Target sequence: MKAVHEAINLREGNLIAVYLCEKGVPAEVRGGAHHSVRGELYNIRGLLPEVWVLDDADAPRAKAFVQDYLELLRKAPEGEPWTCPACGEVLEPQFQSCWKCQGERQA

Starting binder sequence: SEEELAREVKQFIKEMVRVMRKGADTEKLKELMRKGMKLLHRVREEGDSEELKELADMLRDFLALIDIILAIKAKKKNNN

Predicted complex (target, then binder):
């Protein structure tokens, strides 16, 4: 097993681990048991959560996928909620489809 | 209570992560999305604490990731 990313909190760590697994890279989060949901930490080595890949050979491509994930979330608009035209569900701006009726966001 | 709601959200997030890391199919991902969005709406309607607000944001982020994964899977199905 090998660490490929030091996360700022458990939220980021778990999101990245899930994304890596979806891309075919088995991964898990280690450390950070003392992190709050707010991510308030003293900057002490070993207290931040780390994303680990189960197969060391995946480490280079996992690091690339981590960058892909970070770009995807940074580009998600912090814009206005939108309303699904089919069912009227109000959705936060990062969603591209409606969970209720599967309608897609109009561009 | 807010403590019980927070526990429910934490438990749901842990289960969601566990299932998704093992490789959830489209049907399971849609189930997680439906259950998670209902829970998110409850938390945003009922929660006033900073903990619940942070948990709601965390839940929302994982649901947005499901949205991305479902879009990826739909594209692969159409290309096959």
């Amino acid at each position: 097993m090998k660490a490929v990313h030091e996360a700022i909190n458990l939220r980021e760590g778990n999101l990245i681990a899930v994304y890596l697994c979806e891309k075919g890279v088995p991964a898990e989060v280690r450390g950070g048991a003392h992190h709050s949901v707010r991510g308030e930490l003293y900057n002490i080595r070993g207290l931040l959560p780390e994303v680990w890949v189960l197969d060391d050979a995946d480490a280079p491509r996992a690091k690339a996928f981590v960058q892909d994930y970070l770009e995807l979330l940074r580009k998600a608009p912090e814009g206005e909620p939108w309303t699904c035209p089919a069912c009227g569900e109000v959705l936060e701006p990062q969603f591209q489809s409606c969970w209720k009726c599967q309608g897609e966001r109009q561009a | 209570s807010e403590e019980e709601l927070a526990r429910e959200v934490k438990q749901f997030i842990k289960e969601m992560v566990r299932v998704m890391r093992k490789g959830a199919d489209t049907e399971k991902l849609k189930e997680l999305m439906r259950k998670g969005m209902k829970l998110l709406h409850r938390v945003r309607e009922e929660g006033d604490s900073e903990e619940l607000k942070e948990l709601a944001d965390m839940l929302r982020d994982f649901l947005a990731l499901i949205d991305i994964i479902l879009a990826i899977k739909a594209k692969k199905k159409n290309n096959n």

The target was a DUF2007 domain-containing protein from Holophagaceae, possibly a single domain of it, and the binder was a helical minibinder of 80 residues. The site had two main parts: a helical face presenting the target's Arg11, Asn14, Leu15, Val18, Tyr19 and Glu22, and a stretch carrying its Glu89, Glu92, Phe95 and Trp99. Binder helix 1 lay against the first, helix 2 against the second, and helix 3 reached both. All structures and binding effects here were computed, not measured.

Step 1 put tyrosine in place of the binder's Met20 and histidine in place of Ile69. Given these substitutions, the model expected greatly diminished binding. Met20 had rested on the target's Val18, and Ile69 on its Glu22. Rigid rings may have fitted poorly there, but the variant could not be placed reliably, and the starting design remained the running best.

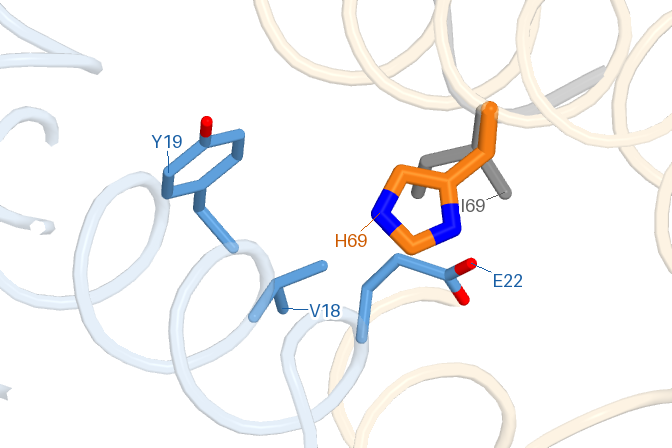
Histidine in place of Ile69, laid onto the earlier pose near the target's Val18, Tyr19 and Glu22, with the old side chain gray, the new one orange and target residues blue. Dashes in these pictures mark polar contacts in a single prediction; some don't hold up in repeat predictions, and the text doesn't count them.

With glutamate in place of Asp57 and leucine in place of Met58, step 2 gave weaker predicted binding than the running best. Met58 had lain against the target's Arg11, which Asp57 only grazed. The new pose was too uncertain to explain the loss.

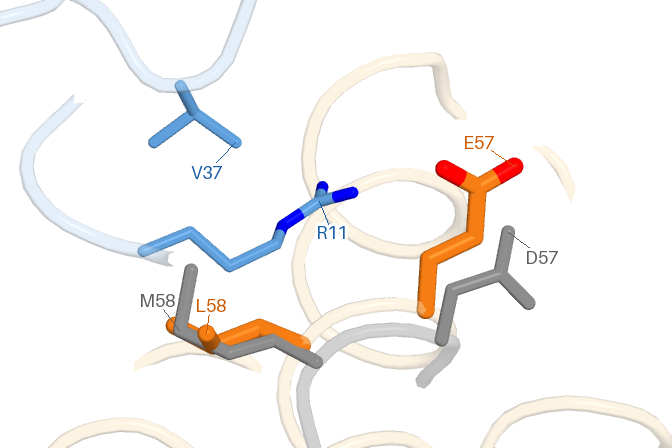
Leucine in place of Met58 and glutamate in place of Asp57, with the target's Arg11 and Val37.

Step 3 tried lysine in place of Arg44 and isoleucine in place of Leu65, and predicted affinity went down sharply. Arg44 had formed a salt bridge with the target's Glu92, while Leu65 sat among its Leu15, Val18 and Tyr19. Both substitutions preserved chemical character, suggesting that reach or shape mattered, though no dependable pose emerged.

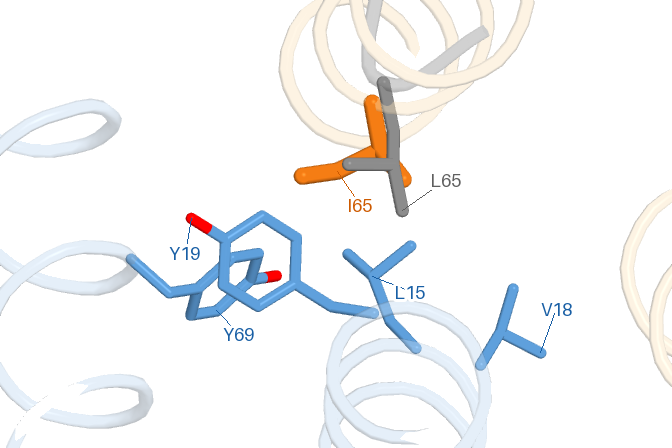
Isoleucine in place of Leu65, with the target's Leu15, Val18, Tyr19 and Tyr69.

For leucine in place of Val17 and tryptophan in place of Met33, step 4, the predicted affinity was compromised. Val17 had touched the target's Asn14, and Met33 its Phe95 and Trp99. A bulky indole might have crowded those rings, but the binder's placement was unresolved.

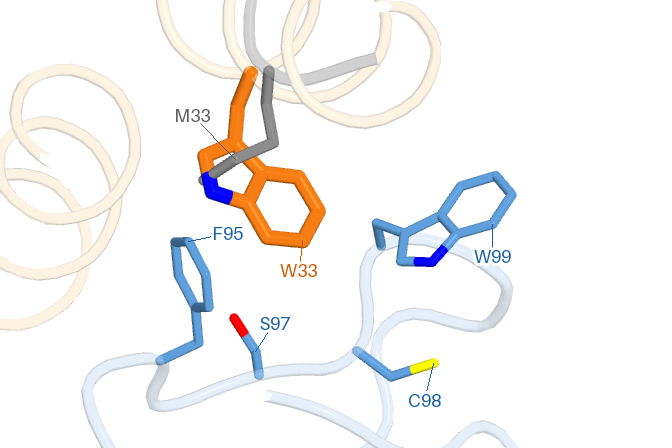
Tryptophan in place of Met33, with the target's Phe95 and Trp99.

Given leucine in place of Arg21 and lysine in place of Asp67 at step 5, the model expected diminished binding. Arg21 had hydrogen-bonded to the backbone of the target's Ala27, and Asp67 to its Gln96 backbone and Ser97. Leucine's side chain cannot donate a hydrogen bond and lysine's cannot accept one, a plausible cause that the uncertain pose could not confirm.

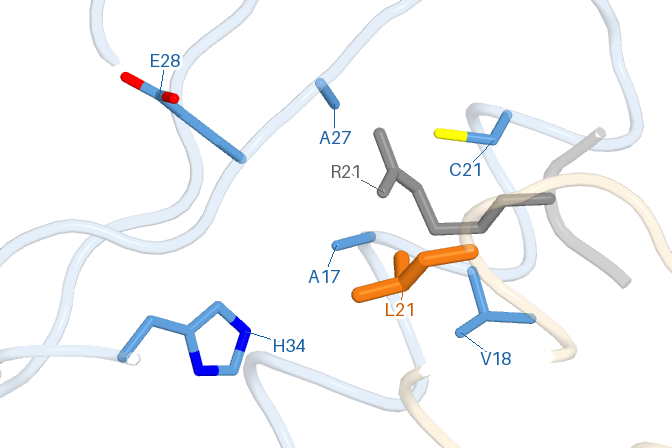
Leucine in place of Arg21, with the target's Val18, Cys21, Ala27 and Glu28.

Step 6 combined phenylalanine in place of Arg44, asparagine in place of both Glu51 and Asp61, and glycine in place of Ile69. Modelled binding was far weaker than for the running best. The charges behind salt bridges to the target's Glu92 and Arg11 were gone, and glycine tends to destabilize helices. With no trustworthy pose, these effects could not be separated.

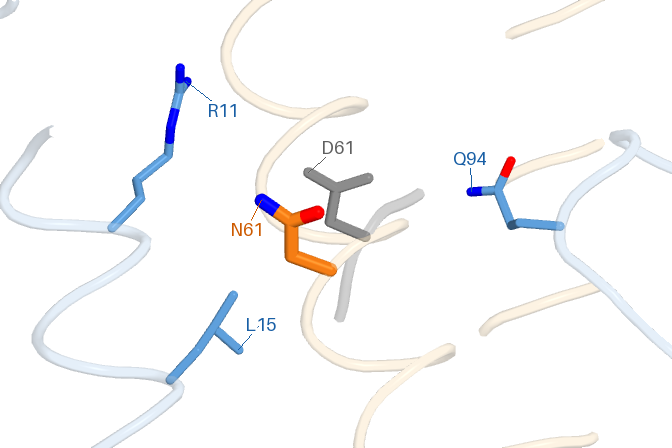
Asparagine in place of Asp61, with the target's Arg11, Leu15 and Gln94.

With isoleucine in place of Val17 and histidine in place of Lys30, step 7, predicted affinity went up substantially. Ile17 kept the contact with the target's Asn14, and His30 settled against its Gln102, which lysine had hardly reached. A closer fit may have helped, although these modest changes did not fully explain so large a gain. This variant became the running best.

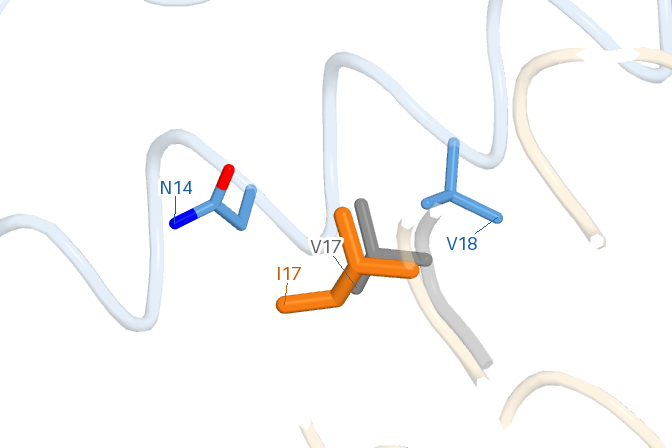
Isoleucine in place of Val17, with the target's Asn14 and Val18.

Step 8 placed glutamate at Arg44 and methionine at Asp57, leaving predicted affinity compromised. The salt bridge with the target's Glu92 gave way to two neighboring negative charges, which probably repelled each other. Position 57 also lost a backbone hydrogen bond to the target's Arg11.

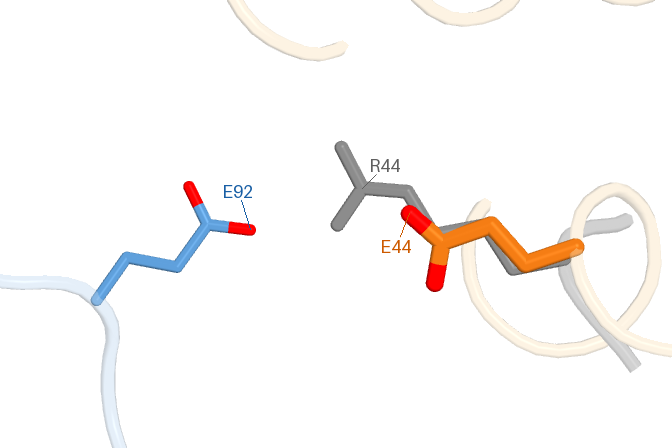
Glutamate in place of Arg44, with the target's Glu92.

Given lysine in place of His41 and arginine in place of Ala74 at step 9, the model expected improved binding. On helix 2, a hydrogen bond to the target's Glu89 became a salt bridge. On helix 3, Arg74 lay against its Glu104 and formed another, where alanine had made no lasting contact. Long, positive side chains appeared to suit this acidic flank, and both were carried forward.

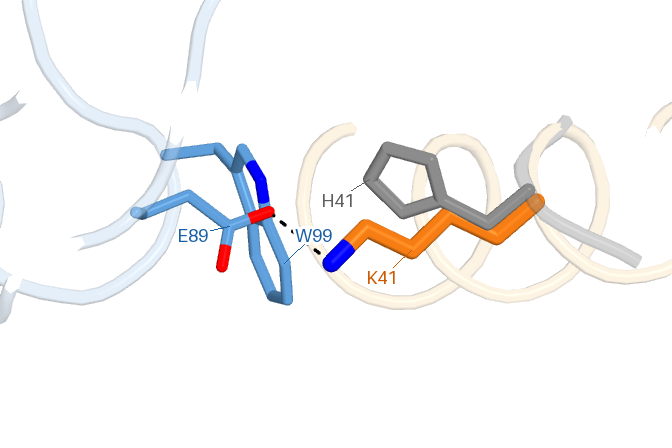
Lysine in place of His41, with the target's Glu89 and Trp99.

With glutamate in place of Met58 and methionine in place of Ile68, step 10 gave stronger predicted binding than the running best. Glu58 still lay along the target's Arg11, now with a complementary charge but no salt bridge. Met68 nestled against the target's Tyr69 and Leu72, whereas isoleucine had only brushed Tyr19 and Leu72, perhaps for lack of reach. Both substitutions were kept.

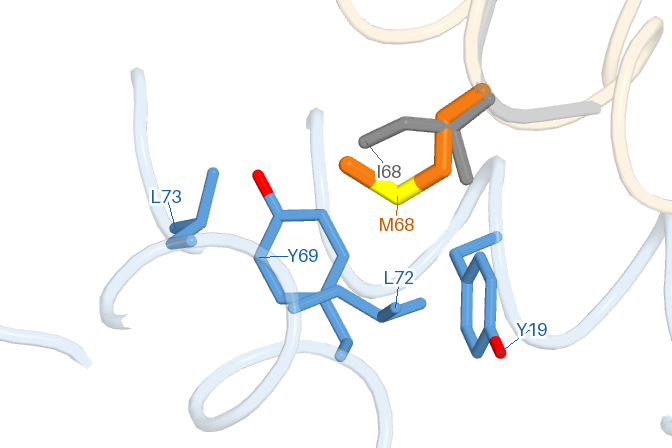
Methionine in place of Ile68, with the target's Tyr19, Tyr69, Leu72 and Leu73.

Step 11 introduced tyrosine in place of both Ala24 and Ile72, threonine in place of His30, and lysine in place of Arg74. Predicted affinity fell steeply. Thr30 lost the target's Gln102, and Lys74 kept the salt bridge to its Glu104 but not the packing. Neither tyrosine gained a firm contact, so the variant seemed to give up contact surface for little return.

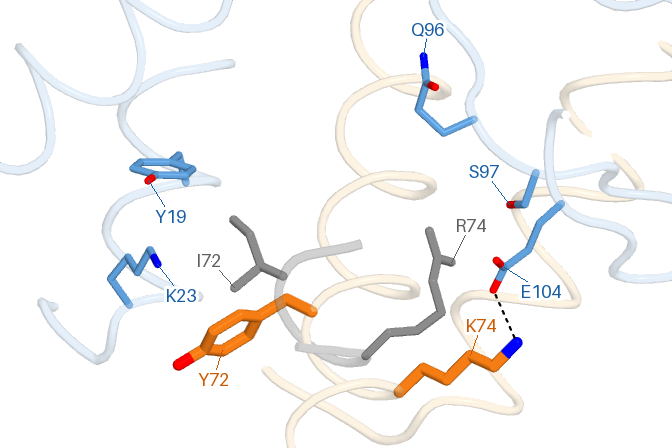
Lysine in place of Arg74 and tyrosine in place of Ile72, with the target's Tyr19, Lys23 and Glu104.

For isoleucine in place of Ala64 and proline in place of Arg74, step 12, the computed affinity was reduced. Ile64 added the target's Gln94 to an existing contact with Phe95, but Pro74 lost Glu104 entirely. That missing salt bridge, with proline's tendency to break helices, may have outweighed the extra packing.

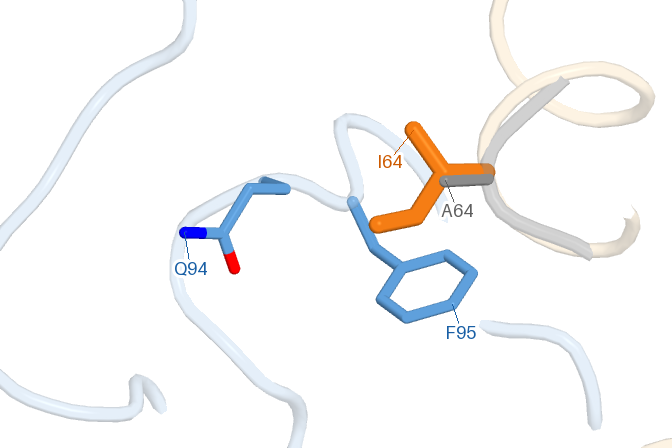
Isoleucine in place of Ala64, with the target's Gln94 and Phe95.

Given asparagine in place of Arg60 and leucine in place of Phe62 at step 13, the model expected diminished binding. Asn60 offered the target's Glu92 a neutral hydrogen bond instead of a salt bridge. Leu62 still met the target's Leu15 but no longer its Asn14. Either the lost charge or the lost ring could have been responsible.

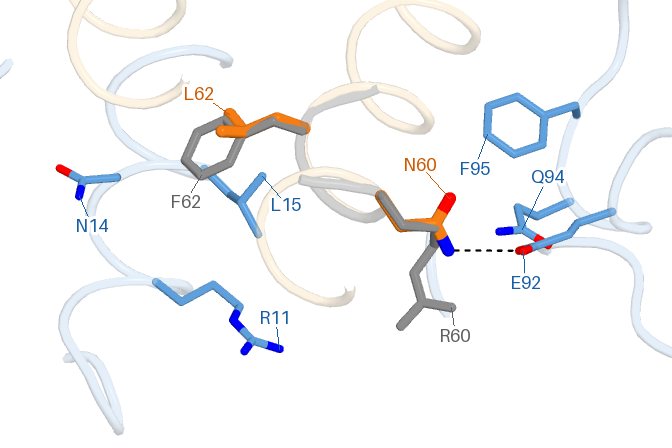
Asparagine in place of Arg60 and leucine in place of Phe62, with the target's Asn14, Leu15 and Glu92.

Step 14 put tyrosine in place of Ala24, isoleucine in place of Met37, glutamine in place of Asp67 and histidine in place of Ala71. Modelled binding was much weaker than for the running best. New hydrogen bonds reached the target's Glu22, Gln102 and Glu104, and Ile37 retained methionine's partners. However, Gln67 lost aspartate's bonds to the backbone of the target's Gln96 and Ser97, and the binder's Arg21, His30 and Arg34 each shed a contact. The new bonds apparently did not make up for this.

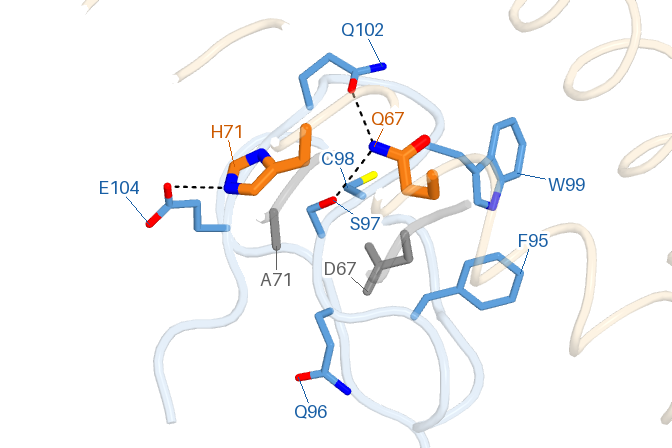
Glutamine in place of Asp67 and histidine in place of Ala71, with the target's Phe95, Gln96, Ser97, Gln102 and Glu104.

With leucine in place of His30 and serine in place of Leu65, step 15, predicted affinity dropped sharply. Leu65 had filled the space among the target's Leu15, Val18, Tyr19 and Tyr69, and the small, polar serine probably left that hydrophobic patch underfilled. Leu30 scarcely reached the target's Gln102, and packing on its Phe95 and Glu104 also receded.

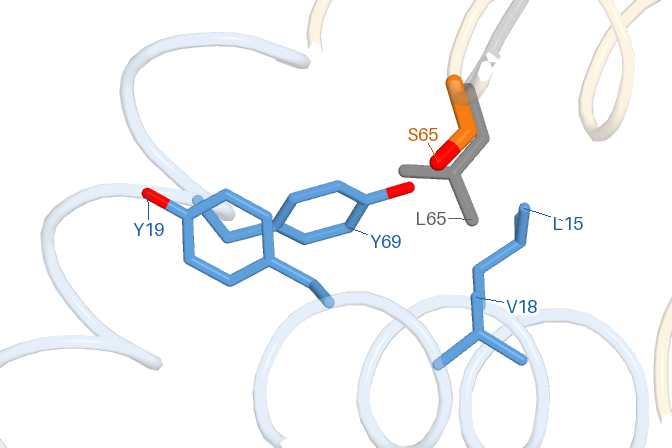
Serine in place of Leu65, with the target's Leu15, Val18, Tyr19 and Tyr69.

Step 16 tried lysine in place of Arg21, glutamine in place of Arg34, and phenylalanine in place of both Asp61 and Ile72. Predicted affinity was severely compromised. Phe61 gained packing but forfeited the salt bridge with the target's Arg11, and Lys21 held only its Val18. Gln34 added a hydrogen bond to the backbone of the target's Lys100, and Phe72 met its Tyr19, yet these seemed poor exchanges for the lost contacts.

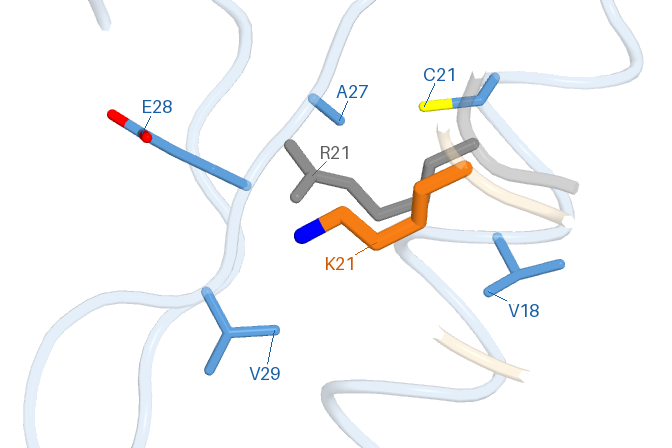
Lysine in place of Arg21, with the target's Val18, Cys21, Ala27 and Glu28.

Given isoleucine in place of Phe62 and tyrosine in place of Ile72 at step 17, the model expected greatly diminished binding. Ile62 lost the target's Asn14 and only skimmed its Leu15, while Tyr72 found no stable partner. Together with step 13, this suggested that position 62 needed a broad ring to cover both residues.

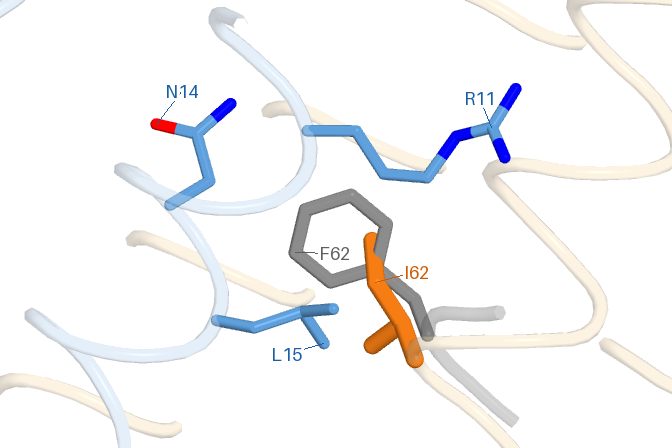
Isoleucine in place of Phe62, with the target's Arg11, Asn14 and Leu15.

Step 18 combined lysine in place of Arg21, valine in place of Ala64, threonine in place of Ala71 and arginine in place of Lys73. Predicted binding was stronger than for the running best. Val64 touched the target's Gln94 as well as Phe95, and the binder's Arg60 gained a hydrogen bond to Gln94, which may have tightened the fit at this loop. Unlike in step 16, Lys21 kept the bond to the target's Ala27 backbone. Arg73 preserved a salt bridge to the target's Glu22, and Thr71 remained peripheral. All four were carried forward, with none individually shown to be responsible.

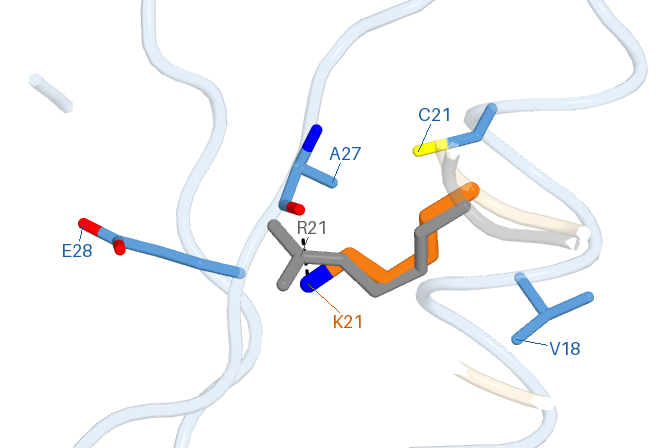
Lysine in place of Arg21, with the target's Val18, Cys21, Ala27 and Glu28.

With methionine in place of Arg44 and histidine in place of Leu65, step 19, predicted affinity went down steeply. Met44 could not form the salt bridge to the target's Glu92. His65 lost the target's Val18 and brought a polar ring into the hydrophobic patch, probably a poor match.

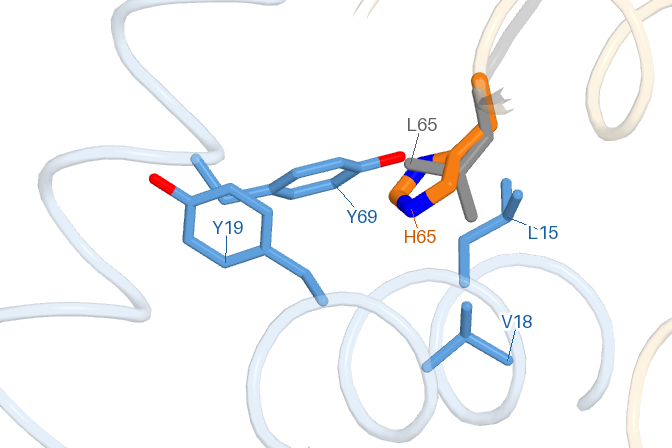
Histidine in place of Leu65, with the target's Leu15, Val18, Tyr19 and Tyr69.

The best design overall came from step 18 and carried the substitutions of steps 7, 9, 10 and 18. Its predicted binding was far stronger than that of the starting design, and its interface was modelled with confidence.

Final binder sequence: SEEELAREVKQFIKEMIRVMKKGADTEKLHELMRKGMKLLKRVREEGDSEELKELADELRDFLVLIDMILTIRRKKKNNN

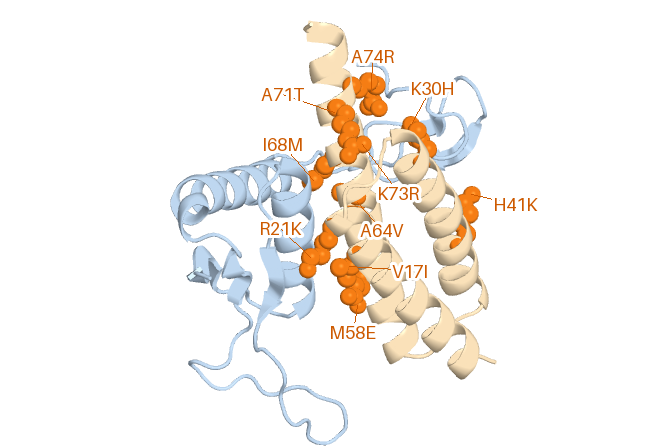
The whole final complex, with the target pale blue, the binder pale orange and side chains that differ from the start as orange spheres.

The predictions favored a closely fitted hydrophobic center. On the target's helical surface, this meant the binder's Leu65 among Leu15, Val18, Tyr19 and Tyr69, its aromatic Phe62 across Asn14 and Leu15, and its Ile17, Met20 and Met68 alongside. The binder's Met33, Met37, Leu63 and Val64 covered the target's Phe95 and Trp99.

Around that center, the predictions favored matched charges: long, basic side chains at binder positions 41, 44, 60, 73 and 74 for the target's Glu89, Glu92 and Glu22 and Glu104, and acidic ones at 54, 58 and 61 for its Arg11. They also favored Asp67 bonding to the target's Gln96 and Ser97 backbone, a hydrogen-bond donor at 21 for its Ala27, and His30 against its Gln102.

Every variant that replaced the binder's Arg44, Asp61, Phe62, Leu65, Asp67 or Ile69, or put an aromatic ring at 24 or 72, was predicted to bind more weakly. Because substitutions always came in groups, these were patterns rather than isolated effects, but they argued against trading an established salt bridge or a snug fit for extra bulk.